# Side-chain chemistry at the interface of a minibinder and a DUF861 protein

The surface covered by the binder consists mainly of β-strands, bordered by loops and a short helix, and it mixes aromatic side chains with several acidic ones. It belongs to the target, a DUF861 domain-containing protein from Glutamicibacter. All structures and binding effects described here come from computation, and none has been measured.

Target sequence: MTGFSSQPTSDELLELPITHHPINTAQRIEGQVPATTGFQQLSNLGEAEIGIWEMSPGAMQDIEADEYFAVLRGRGQLQILAEDGTVAQDFTLAAGTSLRLTAGMRTRWTVAETLRKIYFTL

Starting sequence of the 93-residue minibinder: NLFDEEDKKILREVFKEFKEAYEKGEIKKDFGKELEDKEERKRAKRKLKRIMRRYMRFGMSKEEFLEQLAKFMEEFGISFEKLKELFEEILNQ

Co-folded model of the target and the binder:
């Protein structure tokens, strides 16, 4: 049993060790450094999961679920892709950045400094 | 459409590993609940979809994913065959 589980402090959120694994082949972007990612579920609010997610320097592509997140630390870029694969939106990621992702969004993440976010997802 | 065709290929491949473990008797419990209650079935599918997404997108290891499938069967009291049914429903939606 940890003393962490129900009400973590900001220091615990920033310092929680996250084990990373290689991204799946579906997430790889040809010609770019593949990232590693990891996560830790912290709590639930009703049906929603609250957790911490982390990505190492590198790139990946993804298909999102409904989510709200806020960046706790790190630096990078998040692109939302149009159906034809062109960039529809482009966001700088840094501590304090927050965004709502909707199910089915196709994204491209590029991280320069290990990025950690708190997320809220259904 | 949380899973494209490459996602489905990867998920079916890892599910084969779970099936093999089940056939070898490494999954110790098998249950028989039918999930006839509409809201319970909806909740089960939502949770299974989340587990599948954690593996595909969030950096869950293969070993943890297989453990989570076994825990899911226990939590909802379902058989391997019911799990397989729900898994394929999610992929074919």
């Amino acid at each position: 049993m940890t003393g962490f589980s129900s009400q973590p402090t900001s220091d615990e959120l920033l310092e929680l060790p996250i084990t990373h694994h290689p991204i799946n082949t579906a997430q790889r972007i040809e010609g770019q450094v593949p990232a590693t990612t990891g996560f830790q579920q912290l709590s639930n609010l009703g049906e929603a999961e609250i957790g911490i997610w982390e990505m190492s320097p590198g790139a990946m592509q993804d298909i999102e679920a409904d989510e709200y997140f806020a960046v706790l630390r790190g630096r990078g870029q998040l692109q939302i892709l149009a159906e034809d694969g062109t960039v529809a939106q482009d966001f700088t990621l840094a501590a304090g950045t927050s965004l709502r992702l909707t199910a089915g969004m196709r994204t491209r993440w590029t991280v320069a400094e290990t990025l950690r976010k708190i997320y809220f997802t259904l | 459409n949380l899973f494209d065709e490459e996602d489905k290929k990867i998920l079916r491949e890892v599910f084969k590993e779970f099936k093999e473990a089940y056939e070898k008797g490494e999954i110790k419990k098998d249950f028989g609940k039918e999930l006839e209650d509409k809201e319970e079935r909806k909740r089960a599918k939502r949770k299974l979809k989340r587990i599948m997404r954690r593996y595909m997108r969030f950096g869950m290891s293969k070993e943890e994913f297989l453990e989570q499938l076994a825990k899911f069967m226990e939590e909802f009291g379902i058989s391997f065959e019911k799990l397989k049914e729900l898994f394929e429903e999610i992929l074919n939606q």

The binder meets this surface with its N-terminal loop, its first two helices and the loop after the second helix. Each variant is built on and compared with the parent sequence, meaning the best design up to that point.

## The second helix and its flanking contacts

The first variant is R53Y/M56Q/R57H. Binder Arg53 rests against target Glu64 and Ala65, Met56 contacts target Asn24, and Arg57 lies along target Asp62 and Ile63, forming a salt bridge with the aspartate. Scored against the parent sequence, the variant is predicted to bind better, and all three edits are carried forward. Tyr53 adds hydrogen bonds to the target backbone at Ile63 and Ala65, while Gln56 and His57 hydrogen-bond to target Asn24 and Asp62, respectively. These bonds may outweigh the lost salt bridge and a few losses elsewhere, although no single edit can be credited.

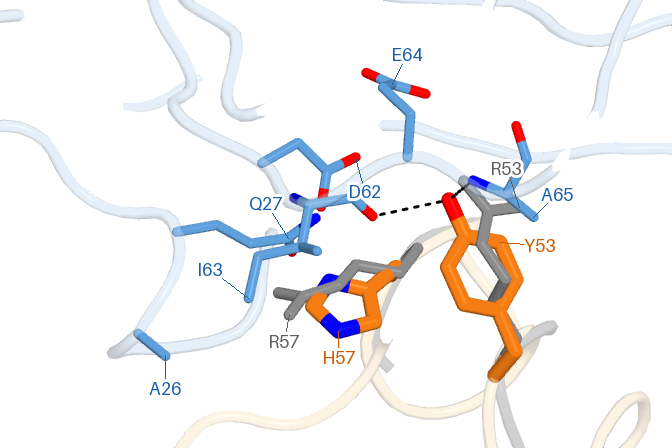
R57H and R53Y near target Asp62, Ile63, Glu64 and Ala65, with old side chains in gray, new ones in orange and target residues in blue. Throughout, dashed lines are the polar contacts of just the one model drawn; a bond that most other predictions lack is treated as absent in the text.

In N1S/F58R, the edits replace binder Asn1, which only grazes target Ile63 and Gly104, and Phe58, which sits against target Phe39, Trp53 and Tyr119. The variant's modelled binding outperforms that of the parent sequence, which it replaces. Ser1 remains peripheral. Arg58 keeps the aromatic contacts and forms a salt bridge with target Glu67, despite the like charge of target Lys117 nearby. Arginine plausibly suits this site because it can lie against rings while reaching a carboxylate, though its effect is not isolated.

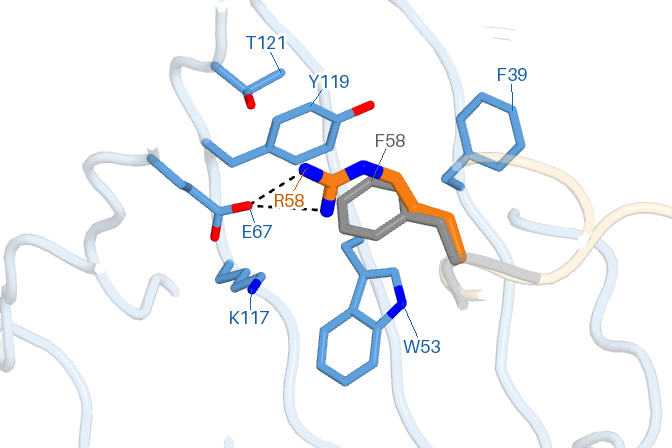
F58R among target Phe39, Trp53, Glu67, Lys117 and Tyr119.

## The loops around the helices

S1G/D4T/S61L alters binder Ser1, at the fringe of the interface; Asp4, which contacts target Ile63 and pairs with target Arg106; and Ser61, which brushes target His21. Together the edits seem to diminish predicted affinity greatly. Leu61 makes fuller contact with His21, but neutral Thr4 cannot keep the salt bridge, and the pairing of binder Arg50 with target Glu49 also disappears. Lost charge pairs and added bulk at position 61 may both contribute.

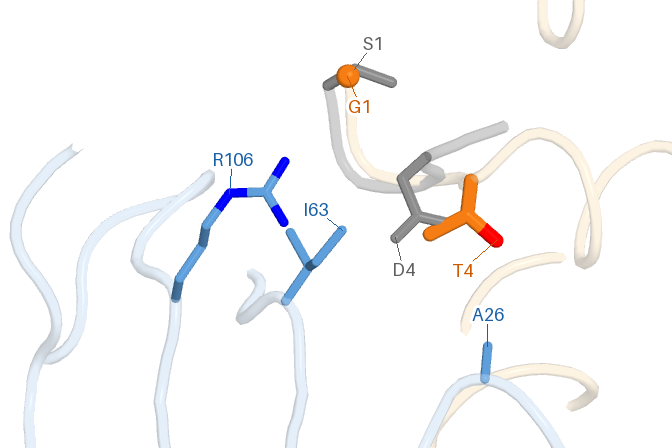
D4T and S1G with target Ala26, Ile63 and Arg106.

S61G removes the binder serine side chain beside target His21. Here the predicted result is that binding improves, and Gly61 joins the parent sequence. Contact with His21 stays faint, while binder Ile10 now settles against target Ala26. Glycine may let the loop adopt a shape that seats the binder better, since the local contacts offer no explanation.

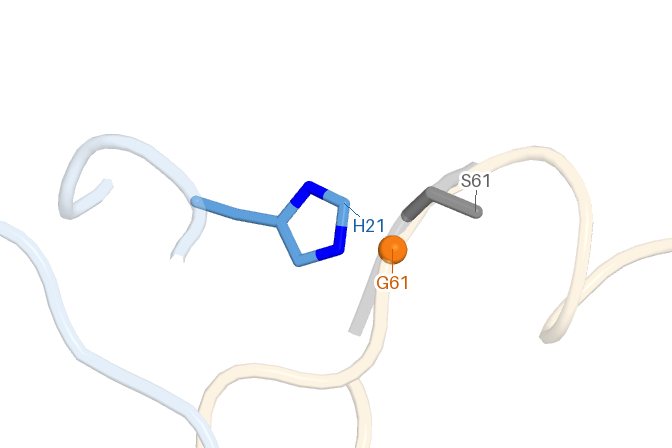
S61G beside target His21.

I10W/G59N/M60H changes binder Ile10, which lies against target Asn24 and Ala26; Gly59, which skims target His21 and the strand from Thr37 to Phe39; and Met60, which touches Phe39. The binder carrying these edits falls far short of the parent sequence in predicted binding. It has no reliably modelled position on the target, so new contacts cannot be assigned. Crowding at position 10 or 59 is possible, as is a poorer match between polar His60 and Phe39.

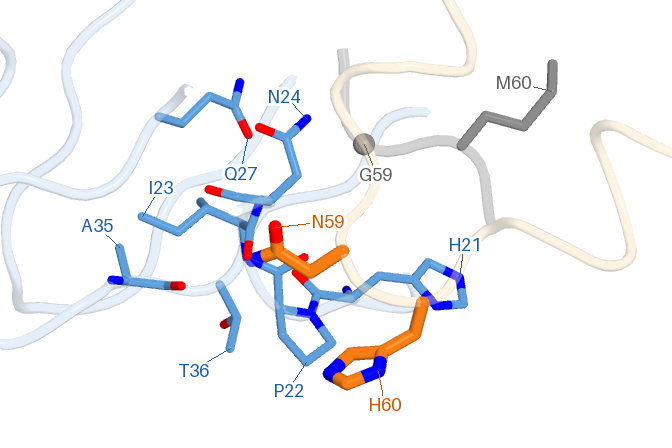
G59N and M60H, laid onto the parent sequence's pose, near target His21, Asn24 and Gln27.

## The aromatic patch and the first helix

Y53K/R58V replaces binder Tyr53, which hydrogen-bonds to the backbone of target Ala65, and Arg58, which spans target Phe39, Tyr119 and Glu67. Its computed binding is judged far worse than that of the parent sequence. The placement of the binder becomes uncertain. Valine is probably too short to cover the aromatic patch and cannot pair with Glu67, but the loss of the tyrosine ring could matter too.

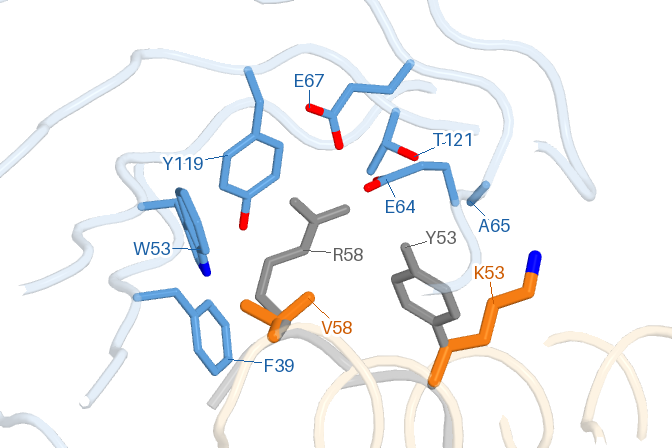
R58V and Y53K, overlaid on the parent sequence's pose, with target Phe39, Glu64, Ala65, Glu67 and Tyr119.

D4V/E6Q/I10V affects binder Asp4, the partner of target Arg106, along with Glu6 and Ile10, which both contact target Ala26. In the predictions, this variant underperforms the parent sequence. Gln6 still reaches Ala26, but Val4 forms no salt bridge and Val10 has no consistent target contact. Positions 4 and 10 are therefore the likelier sources of the decline.

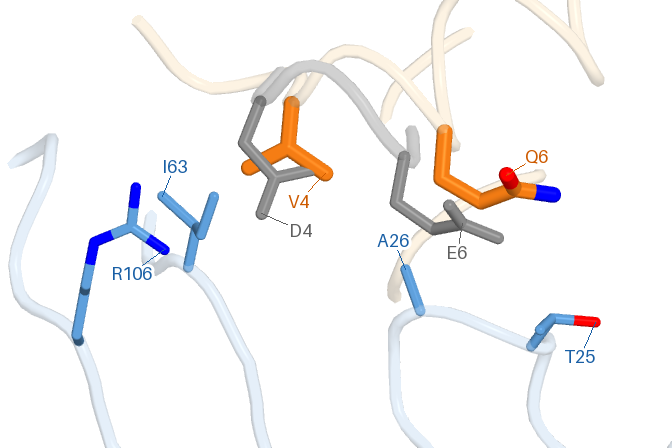
D4V and E6Q near target Thr25, Ala26, Ile63 and Arg106.

I10V alone shortens by one carbon the binder side chain lying against target Asn24 and Ala26. The edit appears to lower computed affinity. Val10 loses both contacts and merely brushes target Thr25, suggesting that isoleucine's extra reach is useful. This edit could account for at least part of the preceding result.

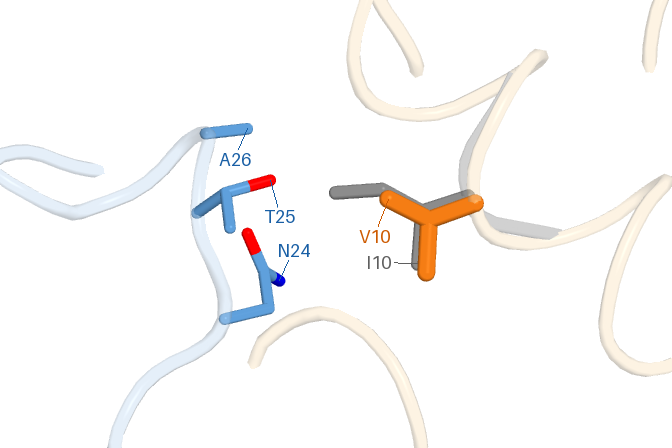
I10V opposite target Asn24, Thr25 and Ala26.

## The end of the second helix and the adjoining loops

H57P replaces the binder histidine that hydrogen-bonds to target Asp62 and rests against Ile63. The prediction is that binding deteriorates sharply. No dependable arrangement of the complex emerges. Proline cannot donate a hydrogen bond to Asp62 and, lacking a backbone amide hydrogen, may also distort the helix.

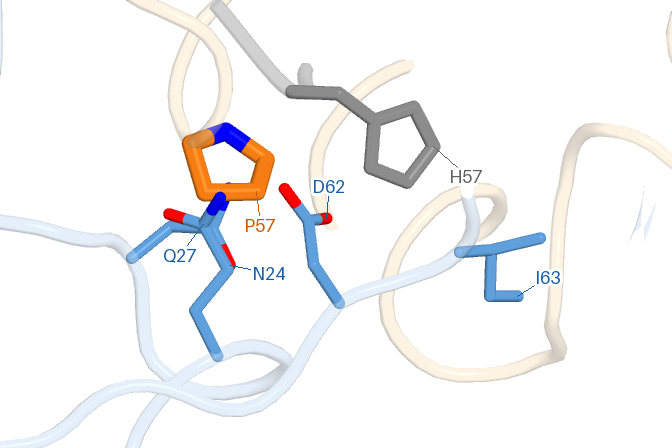
H57P, placed on the parent sequence's pose, near target Asn24, Gln27, Asp62 and Ile63.

L2W/G59L edits binder Leu2, which contacts target Ala65, and Gly59, which lies close to the target's Thr37–Phe39 strand. With these edits, the binder is expected to trail the parent sequence by a wide margin. Its position on the target is unresolved. Both side chains grow substantially, and either could obstruct a close approach.

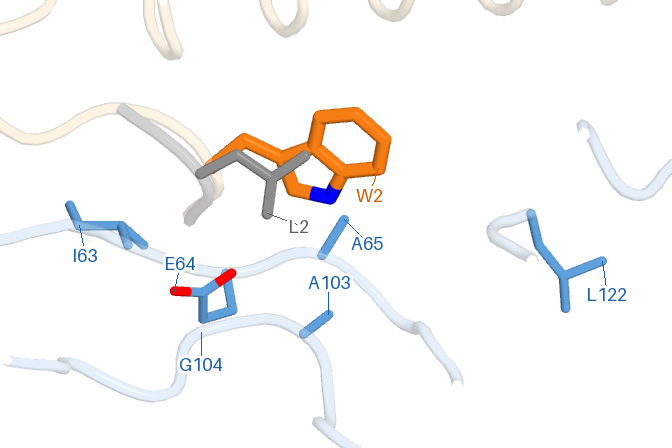
L2W, superimposed on the parent sequence's pose, with target Ile63, Ala65, Ala103 and Gly104.

I10P/Q56D/G59S again changes binder Ile10 and Gly59, together with Gln56, whose backbone hydrogen-bonds to target Asn24. Assessed against the parent sequence, its predicted binding is much weaker. The model again cannot place the binder with confidence. Proline may disrupt the first helix, and aspartate brings negative charge toward an already acidic surface. Every replacement of Gly59 shares this outcome, which suggests a need for glycine, although each comes with other edits.

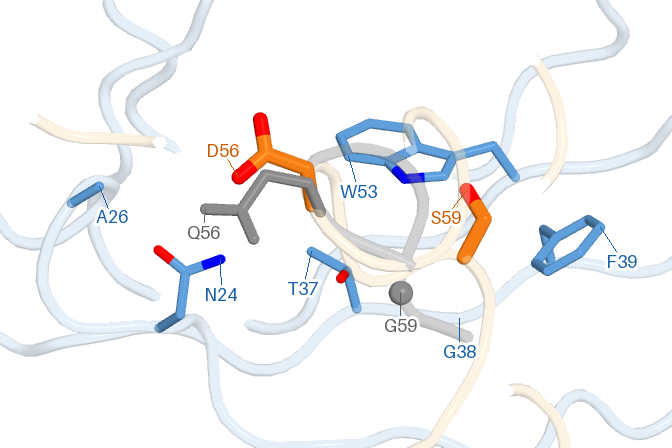
G59S and Q56D, laid onto the parent sequence's pose, near target Asn24, Thr37, Gly38 and Phe39.

G61E puts a long, acidic side chain where the binder's glycine makes only slight contact with target His21. Modelled binding falls below that of the parent sequence. Glu61 lies against His21, but binder Ile10 loses its contact with target Ala26. This mirrors S61G and suggests that a side chain here subtly shifts the binder, at a cost that contact with His21 does not repay.

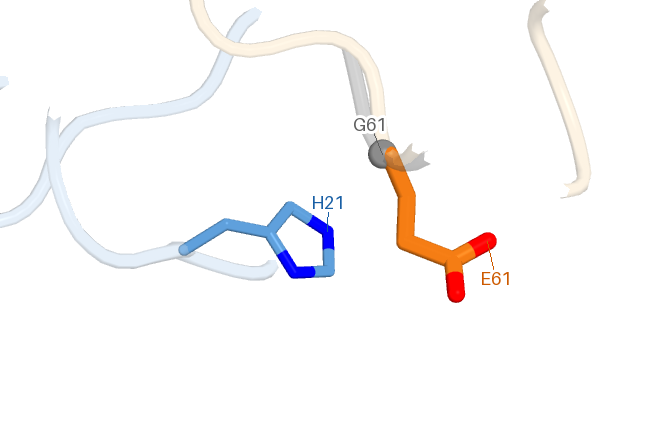
G61E next to target His21.

## The acidic residues and the short target helix

D7Y/H57Q replaces binder Asp7, which grazes target Ala26 and Ile63, and His57, the partner of target Asp62. The pair seems to reduce predicted affinity severely. Tyr7 contacts Ala26 and Ile63, both new residues hydrogen-bond to Asp62, and Gln57 also bonds to the target backbone at Ile63. However, the histidine's close packing is gone, as is the bond from binder Tyr53 to target Ala65. The added hydrogen bonds may come at the expense of fit, but the contacts do not clearly explain so large a drop.

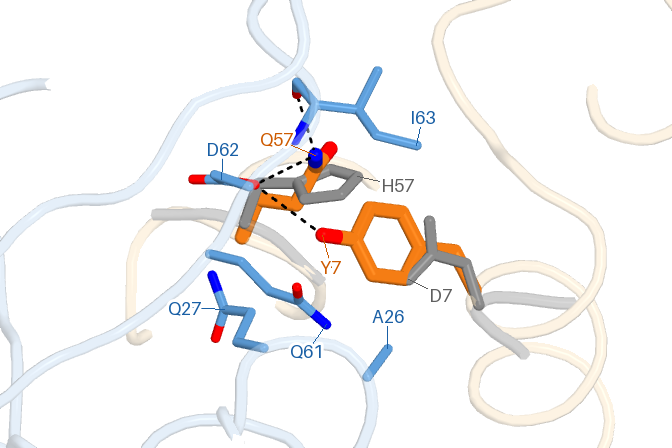
H57Q and D7Y around target Ala26, Gln27, Asp62 and Ile63.

D7Q/R54H/M60F alters binder Asp7 and two binder residues that lie against target Phe39: Met60 and Arg54. The arginine also hydrogen-bonds to target Gln41 and forms a salt bridge with Glu49. By computation, binding deteriorates greatly. Gln7 stays marginal, and both His54 and Phe60 retain contact with Phe39. His54, however, loses Gln41 and makes only a hydrogen bond to Glu49, while binder Tyr53 again loses its bond to target Ala65. Arginine's length and charge are probably missed, though the edits are not separated.

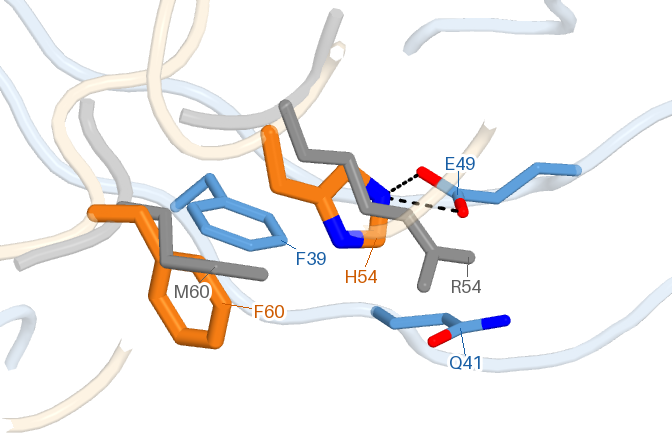
R54H and M60F with target Phe39, Gln41 and Glu49.

H57F exchanges the binder's imidazole, set against target Asp62 and Ile63, for a benzene ring. This binder is predicted to underperform the parent sequence heavily. It finds no well-defined position on the target. A ring alone appears insufficient, presumably because phenylalanine is larger and offers the Asp62 carboxylate no hydrogen bond.

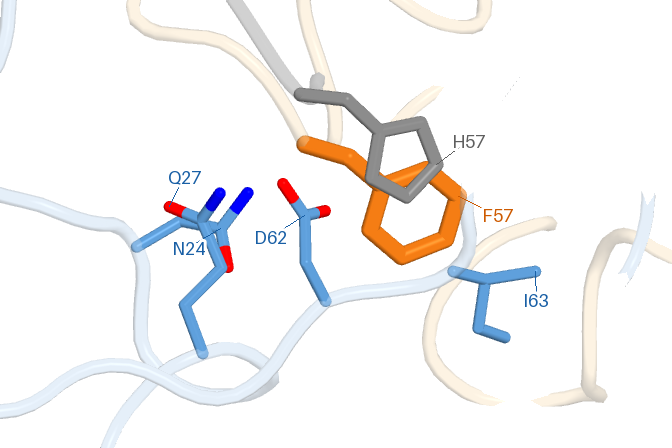
H57F, overlaid on the parent sequence's pose, with target Asn24, Gln27, Asp62 and Ile63.

Y53R/H57R/R58F restores three starting residues in place of binder Tyr53, His57 and Arg58, which engage target Ala65, Asp62 and Glu67, respectively. Compared with the parent sequence, its computed binding is far poorer. Arg53 and Arg57 form salt bridges with target Glu64 and Asp62, and Phe58 returns to the aromatic patch. Yet the Glu67 pairing vanishes, binder Asp4 loses target Arg106, and binder Ile10 loses target Asn24 and Ala26. The location of a charge and the overall fit seem to matter more than simply matching the target's acids with arginines.

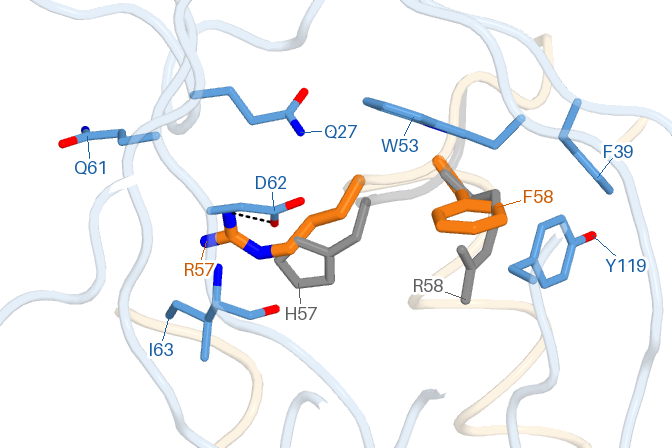
R58F and H57R among target Phe39, Trp53, Asp62, Ile63 and Tyr119.

E6G removes the binder side chain that rests against target Ala26. The variant's predicted binding roughly parallels that of the parent sequence, and the edit is not adopted. Gly6 retains only a light touch on Ala26, so the glutamate's contact probably contributes little.

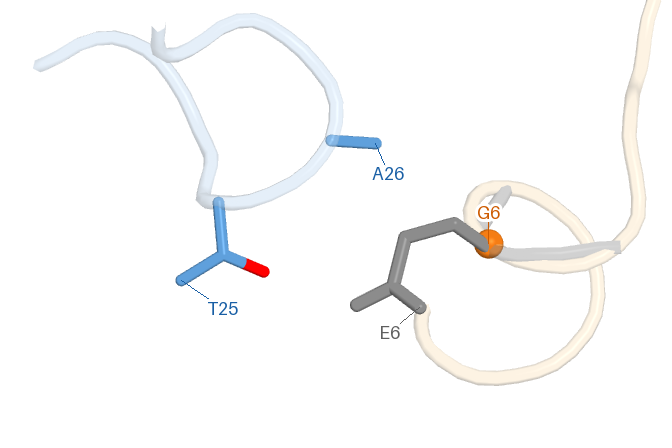
E6G near target Thr25 and Ala26.

## What the target favors

The best design carries N1S/R53Y/M56Q/R57H/F58R/S61G. It has a confidently modelled interface and is predicted to bind far better than the starting design.

Final sequence: SLFDEEDKKILREVFKEFKEAYEKGEIKKDFGKELEDKEERKRAKRKLKRIMYRYQHRGMGKEEFLEQLAKFMEEFGISFEKLKELFEEILNQ

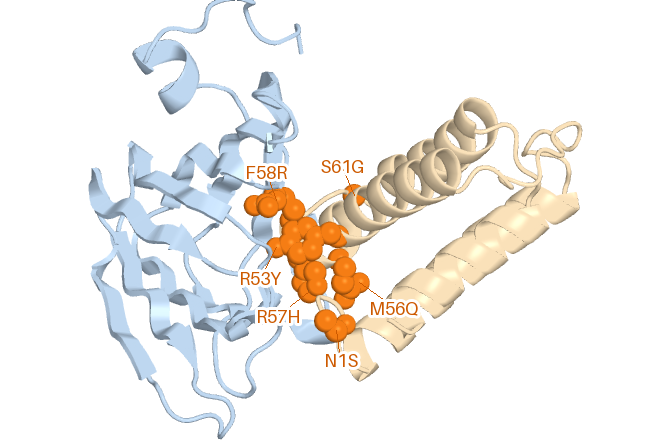
The whole final complex, with the target in pale blue, the binder in pale orange and side chains that differ from the start as orange spheres.

The predictions favor an interface carried by the binder's second helix. Position 58 suits a long cationic side chain that lies against target Phe39 and Tyr119 while reaching Glu67, and position 54 suits an arginine spanning target Phe39, Gln41 and Glu49. Position 57 favors a compact hydrogen-bond donor, histidine, against target Asp62 and Ile63, and position 53 a tyrosine that bonds to the target backbone at Ala65. The evidence for positions 53, 54 and 58 comes from combined edits.

Around this core, the predictions favor isoleucine at binder position 10 against target Asn24 and Ala26, and glycine at position 61. More tentatively, they favor an acid at position 4 facing target Arg106, and glycine at position 59. Binder position 6 appears tolerant. They disfavor proline or phenylalanine at position 57, shortening Ile10, giving up Arg54 or Arg58, and adding bulk to the loop after the second helix, even where it creates a new contact.